The target was a DUF1330 domain-containing protein.

Target sequence: MAKWKHLLDNIPSDFPEDKPVFMLNLLQFYDQAQYPTGSKHSPCSGKEAWVVRYVTEFRRLATEAGGFELAYLGLPASKIVGEDGEKWDAVVLVKYTNIETFRKTLGSDDYAVTAAEHRDAALKDWKLIASTQVIIPE

Starting nanobody, numbered sequentially along the chain: QLQLVESGGGLVQAGGSMRLSCAASGTFEIFAMGWHRQAPGKQRELVAKIFYTSPDYDDSVKGRFTISRDNTKNTVYLQMNSLKVEDTAVYYCAAQVNWFYDFDYWGQGTQVTVSS

Computed backbone of the complex, before any changes:
Amino acid sequence: MAKWKHLLDNIPSDFPEDKPVFMLNLLQFYDQAQYPTGSKHSPCSGKEAWVVRYVTEFRRLATEAGGFELAYLGLPASKIVGEDGEKWDAVVLVKYTNIETFRKTLGSDDYAVTAAEHRDAALKDWKLIASTQVIIPE
Amino acid sequence: QLQLVESGGGLVQAGGSMRLSCAASGTFEIFAMGWHRQAPGKQRELVAKIFYTSPDYDDSVKGRFTISRDNTKNTVYLQMNSLKVEDTAVYYCAAQVNWFYDFDYWGQGTQVTVSS
């Protein structure tokens, strides 16, 4: 069962539709990927499950849905201000062509069958924040 | 910039063994390293790659080739056993520094020639 299967329901109905969207990801990996009992997938770290297994499927699906680019990748991540016990391993900013590209990528049946299991096995915790870029004059 | 330097190629008899090495210079975190080969008149093809500790091999080399990585030196090795004439090619080292994109950096290549 996907841990975040309803995430698309959280996109506001008035979110801009004709702009590139930036998806900020805060990722906390399991030490060992948490696949369901009886899974055919060999054991690996949570980081490997995400970076190798999930990203392989994500890259294919996002490209088919309209395209993406990596706008920022930061590791290690360190909490300077935040809740006690909060821990993040990586900061990833993914730029999609628009919000529909994001919807198509994560909402497809193919994603649900191929990518979502690796994401759920990899991530102990996840924050996902959508934004559009404000133009900053030079 | 990241630079990749291969070594270890040469001439070997069929059934023999050879070890290729590739050292990466620079301060980039390298997420994956691998080896590709290109025989005359053929397209470059993946032979083996390793992401952290997880190797992956083309079917034509499984059981004969072993890829390994020394992360403290950003160095990748390819141990090639039971070599066949069909393994003759220029072998290229490659590195990936981006989680989302394929191999970004390439070495100059080293010739491996397997004689019958």

Every structure and binding effect described here was computed, and none was measured.

## Design 1: Thr53→Ser

Thr53, in the binder's CDR2 loop, only grazed the target's Glu48. Computed against the starting design, Thr53→Ser was flat for binding. Serine made no lasting contact, suggesting that threonine's extra methyl group had contributed little. The starting design remained the incumbent, the best so far.

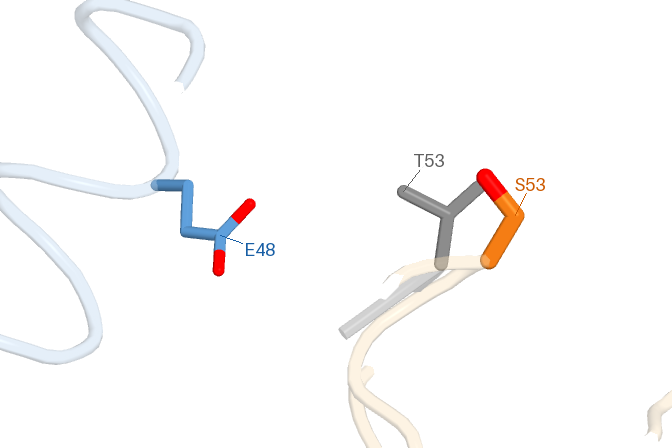
Thr53→Ser near Glu48, with the old side chain in gray, the new one in orange and the target in blue. The close-ups each come from a single predicted structure, whose polar contacts are dashed; only those that persist from model to model count as bonds in the text.

## Design 2: Trp99→Phe + Tyr101→Asp

In CDR3, Trp99 nestled among the target's Phe29, Trp50, Val51, Leu73, Leu75, Ala90 and Val92, while Tyr101 lay against target Leu70 and hydrogen-bonded to its backbone. Under the two mutations, the modelled interface became weaker. The binder could not be placed reliably. A smaller ring or a new charge beside nonpolar surface could each have been responsible.

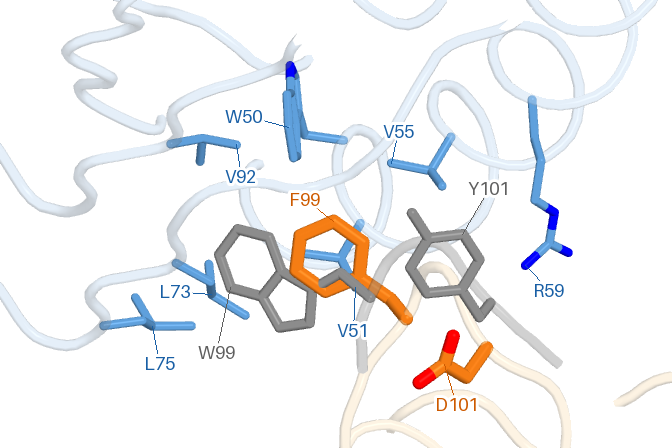
Trp99→Phe + Tyr101→Asp, with target residues including Trp50, Val51, Arg59 and Leu73.

## Design 3: Phe100→Leu

Phe100 in CDR3 touched the target's Trp50, Val55, Phe58, Phe68, Leu70 and Val92, and its backbone hydrogen-bonded to target Arg59. Leucine was expected to weaken binding. No dependable structure emerged, but leucine probably filled this partly aromatic pocket less well than a flat ring.

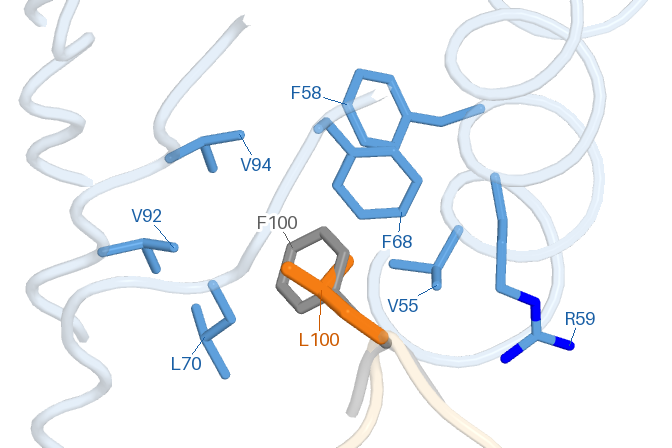
Phe100→Leu beside the target's Val55, Phe58, Phe68 and Leu70.

## Design 4: Trp99→Ile

This mutation put a branched aliphatic side chain where Trp99 had spanned nonpolar residues from the target's helix and strands. Relative to the incumbent, the computed effect on binding was negative. The binding geometry was uncertain, though the result suggested that hydrophobic character alone could not replace tryptophan.

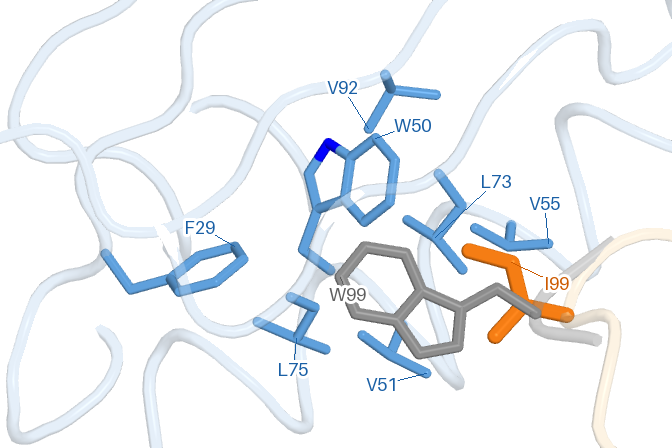
Trp99→Ile among the target's Phe29, Trp50, Val51 and Leu73.

## Design 5: Trp99→Leu

Leucine, which branches farther from the backbone than isoleucine, took Trp99's place beside the target's Trp50 and Leu73. The predicted interface became weaker. Its contacts could not be assigned with confidence. With both isomers falling short, the missing feature was probably the breadth of the indole ring.

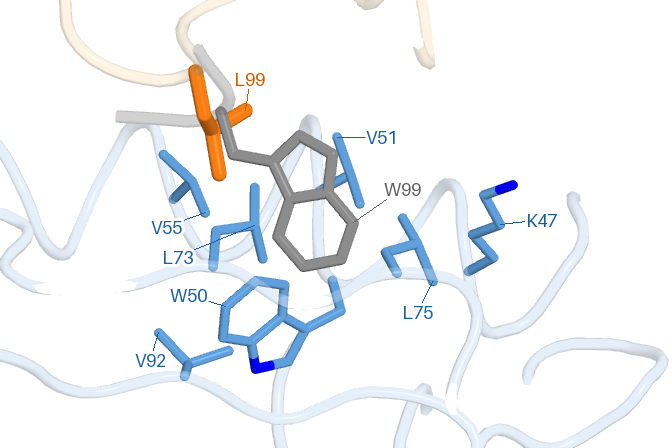
Trp99→Leu with the target's Trp50, Val51, Leu73 and Leu75.

## Design 6: Phe31→Leu

Phe31 in CDR1 rested on the target's Leu73 and Leu75. Leucine was expected to leave binding about as it was, so the incumbent stayed. The new side chain merely brushed target Lys47 and Val51, which implied that the ring's original contacts were dispensable.

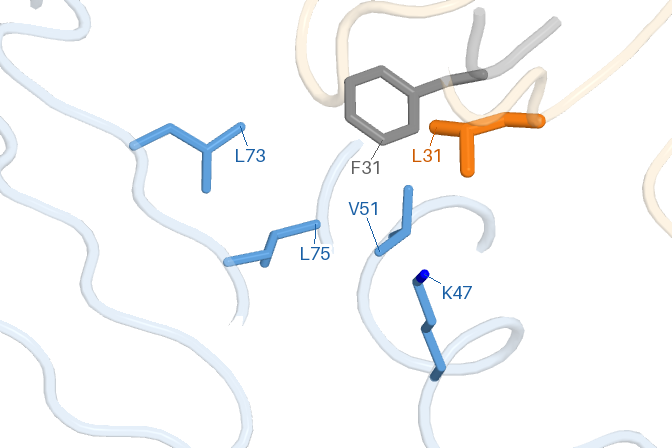
Phe31→Leu near the target's Lys47, Val51, Leu73 and Leu75.

## Design 7: Tyr52→Glu

Tyr52 in CDR2 leaned against the target's Lys47 and hydrogen-bonded to it. Compared with the incumbent, glutamate was computed to be positive for binding, and this design became the new incumbent.

Glu52 formed a salt bridge with that lysine, while the binder's Tyr101 lost its packing against target Leu70. Pairing opposite charges on the target's helix probably outweighed the loss.

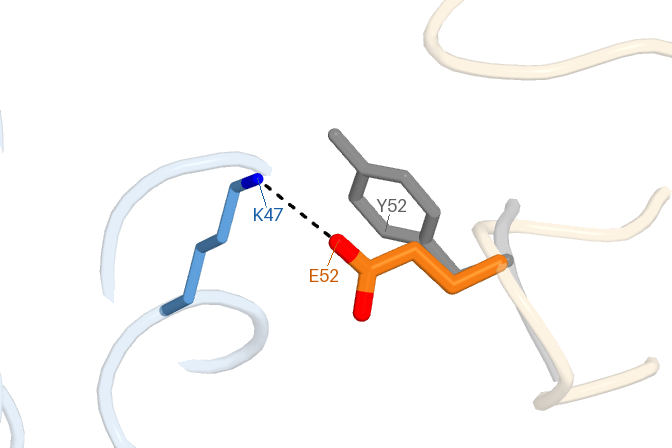
Tyr52→Glu beside the target's Lys47.

## Design 8: Asn98→Tyr + Asp102→Tyr

In CDR3, Asn98 lightly touched target Leu70, and Asp102 lightly touched target Arg59. With tyrosine at both positions, the modelled interface became far weaker. No reliable arrangement of the complex was found. The bulky rings may have crowded or reshaped the loop, but their separate effects were unknown.

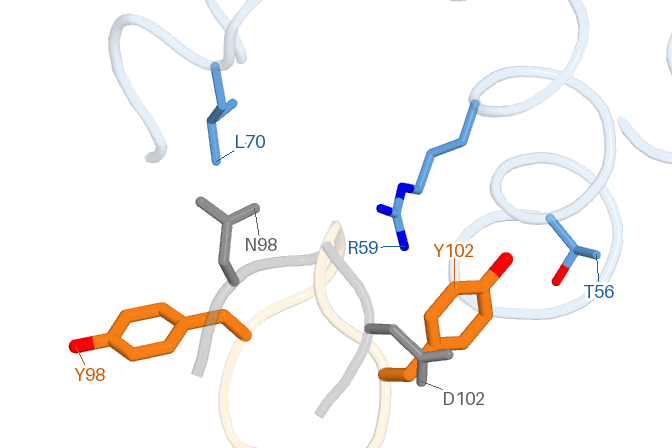
Asn98→Tyr + Asp102→Tyr near the target's Thr56, Arg59 and Leu70.

## Design 9: Phe100→Glu

The incumbent's Phe100 occupied the same pocket as before, now also reaching target Val94. Glutamate was expected to weaken binding severely. The binder's position was left unresolved. Burying a carboxylate among nonpolar side chains strips it of water without supplying a partner, a likely cost on top of losing the ring.

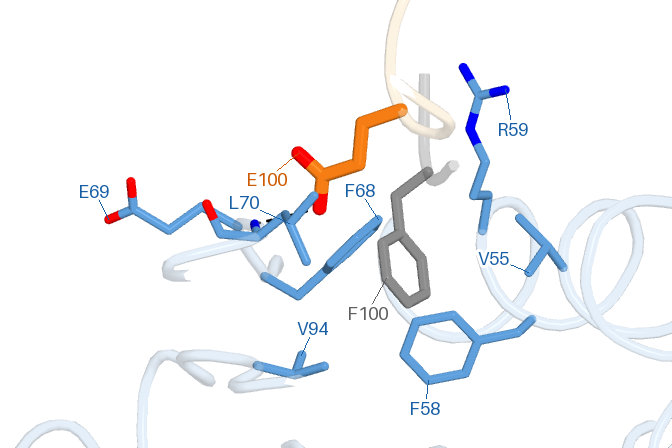
Phe100→Glu with the target's Phe58, Arg59, Phe68 and Val94.

## Design 10: Ser54→Lys

Ser54 in CDR2 hydrogen-bonded to the target's Glu48. Against the incumbent, the computed effect of lysine on binding was positive, and Lys54 was carried forward with Glu52.

Lys54 lay along target Glu48 and formed a salt bridge with it, apparently outweighing the like charge of target Arg53 nearby. Other contacts shifted too. The binder's Phe31 left target Leu73 and took up target Val51 and Val52, both of which the binder's Phe51 released, while Asn98 in CDR3 settled against target Leu70.

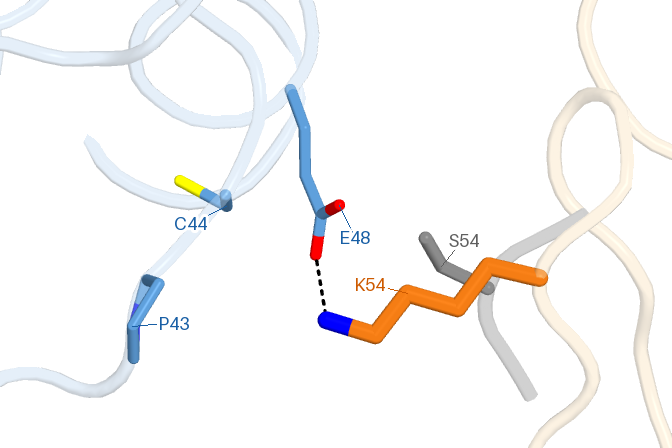
Ser54→Lys near the target's Pro43, Cys44 and Glu48.

## Design 11: Phe31→Tyr

Phe31 now sat against the target's Lys47, Val51 and Val52. Under the mutation to tyrosine, the predicted interface became weaker. Of those partners, Tyr31 kept only Val51, perhaps because its added hydroxyl was hard to accommodate beside the valines.

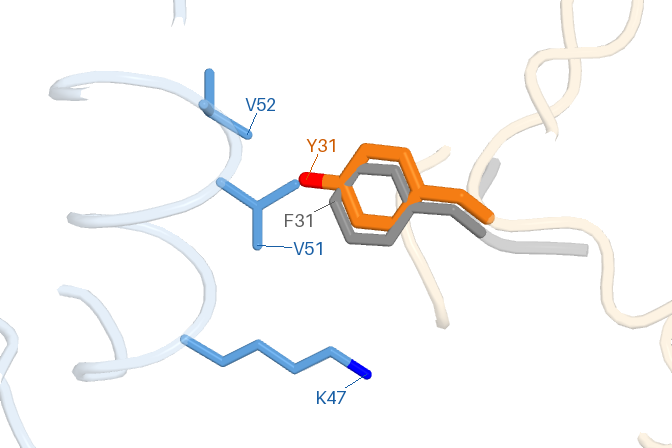
Phe31→Tyr beside the target's Lys47, Val51 and Val52.

## Design 12: Phe28→Ile

Phe28 in CDR1 had no persistent contact with the target. Isoleucine was expected to weaken binding greatly. Ile28 had no such contact either, so direct interactions did not explain the result. The binder's Glu52 came close to the like-charged target Glu48, hinting that Phe28 may have supported the loops or their orientation.

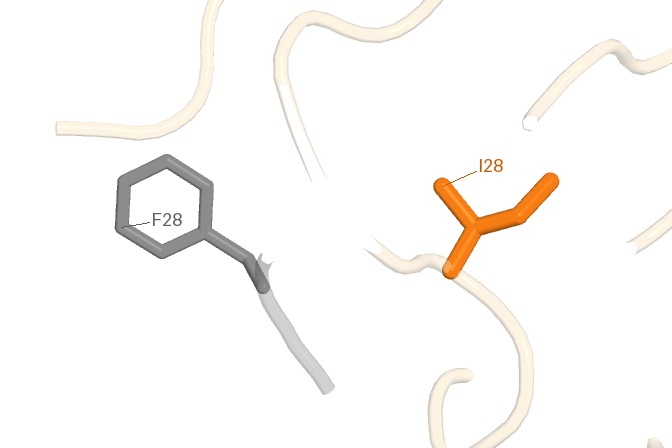
Phe28→Ile, with the old binder overlaid on the new pose and no target residue near enough to draw.

## Design 13: Phe31→Arg

Arginine replaced the CDR1 ring that touched the target's Lys47, Val51 and Val52. Computed against the incumbent, it was strongly negative for binding. The model gave no trustworthy placement, but a long, positively charged side chain was plausibly a poor match for valines and a lysine.

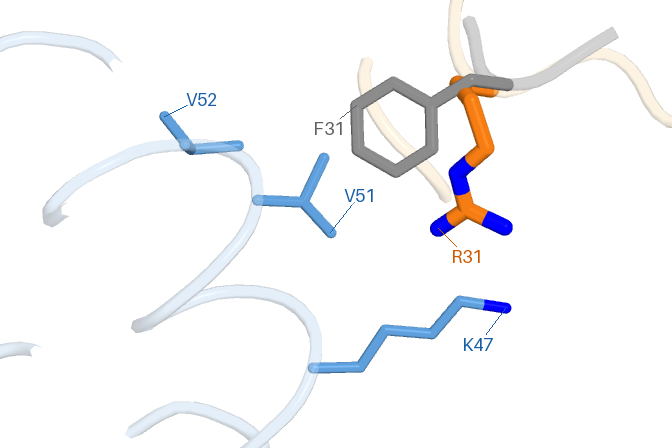
Phe31→Arg with the target's Lys47, Val51 and Val52.

## Design 14: Glu29→Met

Glu29 in CDR1 rested against Leu75 in a target loop. With methionine there, the modelled interface became much weaker. Met29 found no stable partner, the binder's Phe31 lost target Val52, and Trp99 lost target Lys47. Although methionine might seem to suit a neighbouring leucine, glutamate may have helped hold the binder's loops in position.

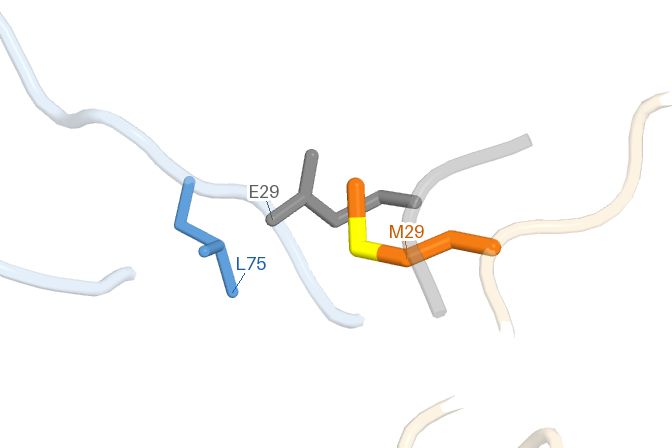
Glu29→Met near the target's Leu75.

## Design 15: Phe51→Lys + Phe100→Ile

Phe51 in CDR2 touched the target's Lys47 and Glu48, while Phe100 filled the pocket around target Phe58 and Phe68. Together, the mutations were expected to weaken binding sharply. The complex was too uncertain for contacts to be read. Each mutation removed an aromatic ring from the interface, and this design alone could not apportion the loss.

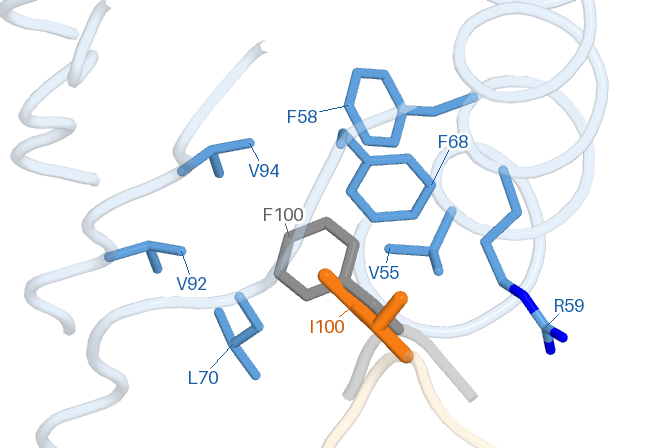
Phe100→Ile among the target's Val55, Phe58, Phe68 and Leu70.

## Design 16: Trp99→Met

In the incumbent, Trp99 contacted the target's Phe29, Lys47, Trp50, Val51, Leu73, Leu75 and Ala90. By comparison, methionine was computed to be strongly negative for binding. No well-defined binding mode resulted. A slender, flexible chain presumably could not cover the surface reached by the rigid indole.

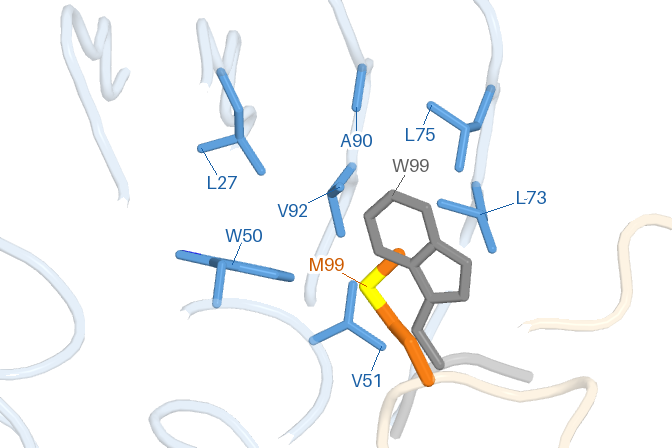
Trp99→Met with the target's Trp50, Val51, Leu73 and Ala90.

## Design 17: Phe51→Lys

This time Phe51, beside the target's Lys47 and Glu48, was mutated alone. The predicted interface became weaker. Lys51 made no sustained contact despite the nearby glutamate, and in CDR3, Asn98 lost target Leu70 and Phe100 lost target Val94. The ring probably helped seat the binder. Because the decline was milder than in design 15, Phe100→Ile had likely added a cost there.

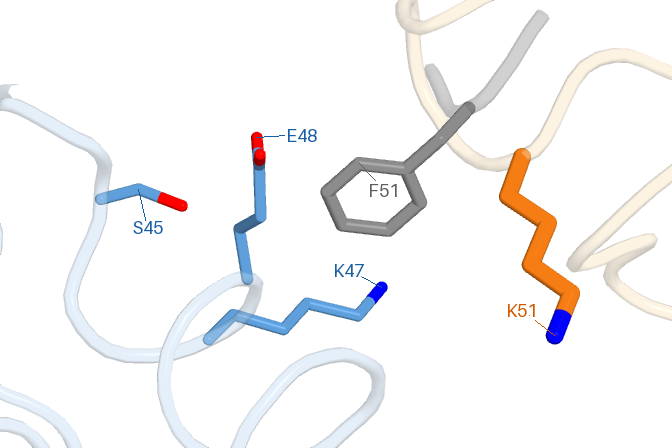
Phe51→Lys near the target's Ser45, Lys47 and Glu48.

## Design 18: Phe31→Ile + Asp102→Glu

Phe31 lay against the target's Lys47, Val51 and Val52, while Asp102 just reached target Arg59. The pair of mutations was expected to improve binding greatly, and both entered the new incumbent.

Ile31 only skimmed target Lys47, and Glu102 stayed in marginal contact with target Arg59. In CDR2, however, Phe51 regained the target's Val51 and Val52, and Glu52 added packing against target Lys47. A smaller residue 31 may have made room for CDR2, but neither mutation was tested alone, so the credit belonged to the pair.

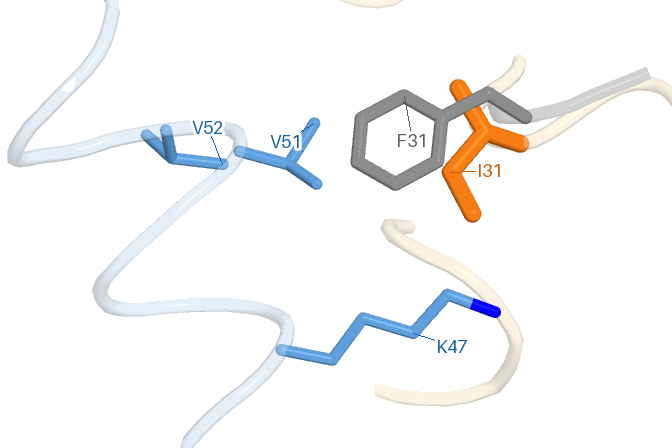
Phe31→Ile beside the target's Lys47, Val51 and Val52.

## What the predictions favored

Design 18 was the best overall, with far better predicted binding than the start and a confidently modelled interface. It carried Phe31→Ile + Tyr52→Glu + Ser54→Lys + Asp102→Glu.

Final sequence: QLQLVESGGGLVQAGGSMRLSCAASGTFEIIAMGWHRQAPGKQRELVAKIFETKPDYDDSVKGRFTISRDNTKNTVYLQMNSLKVEDTAVYYCAAQVNWFYEFDYWGQGTQVTVSS

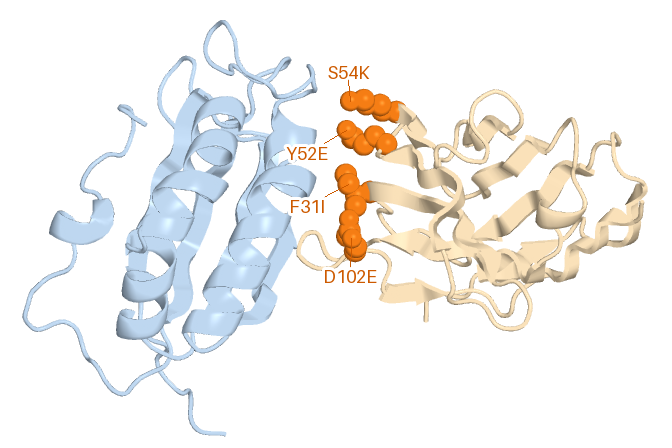
The whole final complex, with the target in pale blue, the binder in pale orange and side chains that differ from the start as orange spheres.

The predictions favored large aromatic side chains in CDR3 against the nonpolar surface formed by the target's helix and strands. Trp99 covered the region around target Trp50, Leu73 and Leu75. Phe100 filled the pocket by target Phe58 and Phe68, with its backbone hydrogen-bonded to target Arg59. On either side, the binder's Asn98 and Tyr101 met the target's Leu70 and Arg59, respectively.

In CDR2, they favored complementary charges next to a hydrophobic ring: Glu52 for target Lys47, Lys54 for target Glu48, and Phe51 against the same helix. In CDR1, position 31 tolerated an aliphatic side chain, and isoleucine there did best in combination with Glu102. Phe28 and Glu29 were worth keeping, although only Glu29 steadily touched the target.

The predictions argued against smaller or charged replacements at binder positions 99 and 100, lysine at 51, tyrosine or arginine at 31, and paired tyrosines at 98 and 102. They preferred a binder that kept its aromatic anchors intact and matched the target's charges beside them.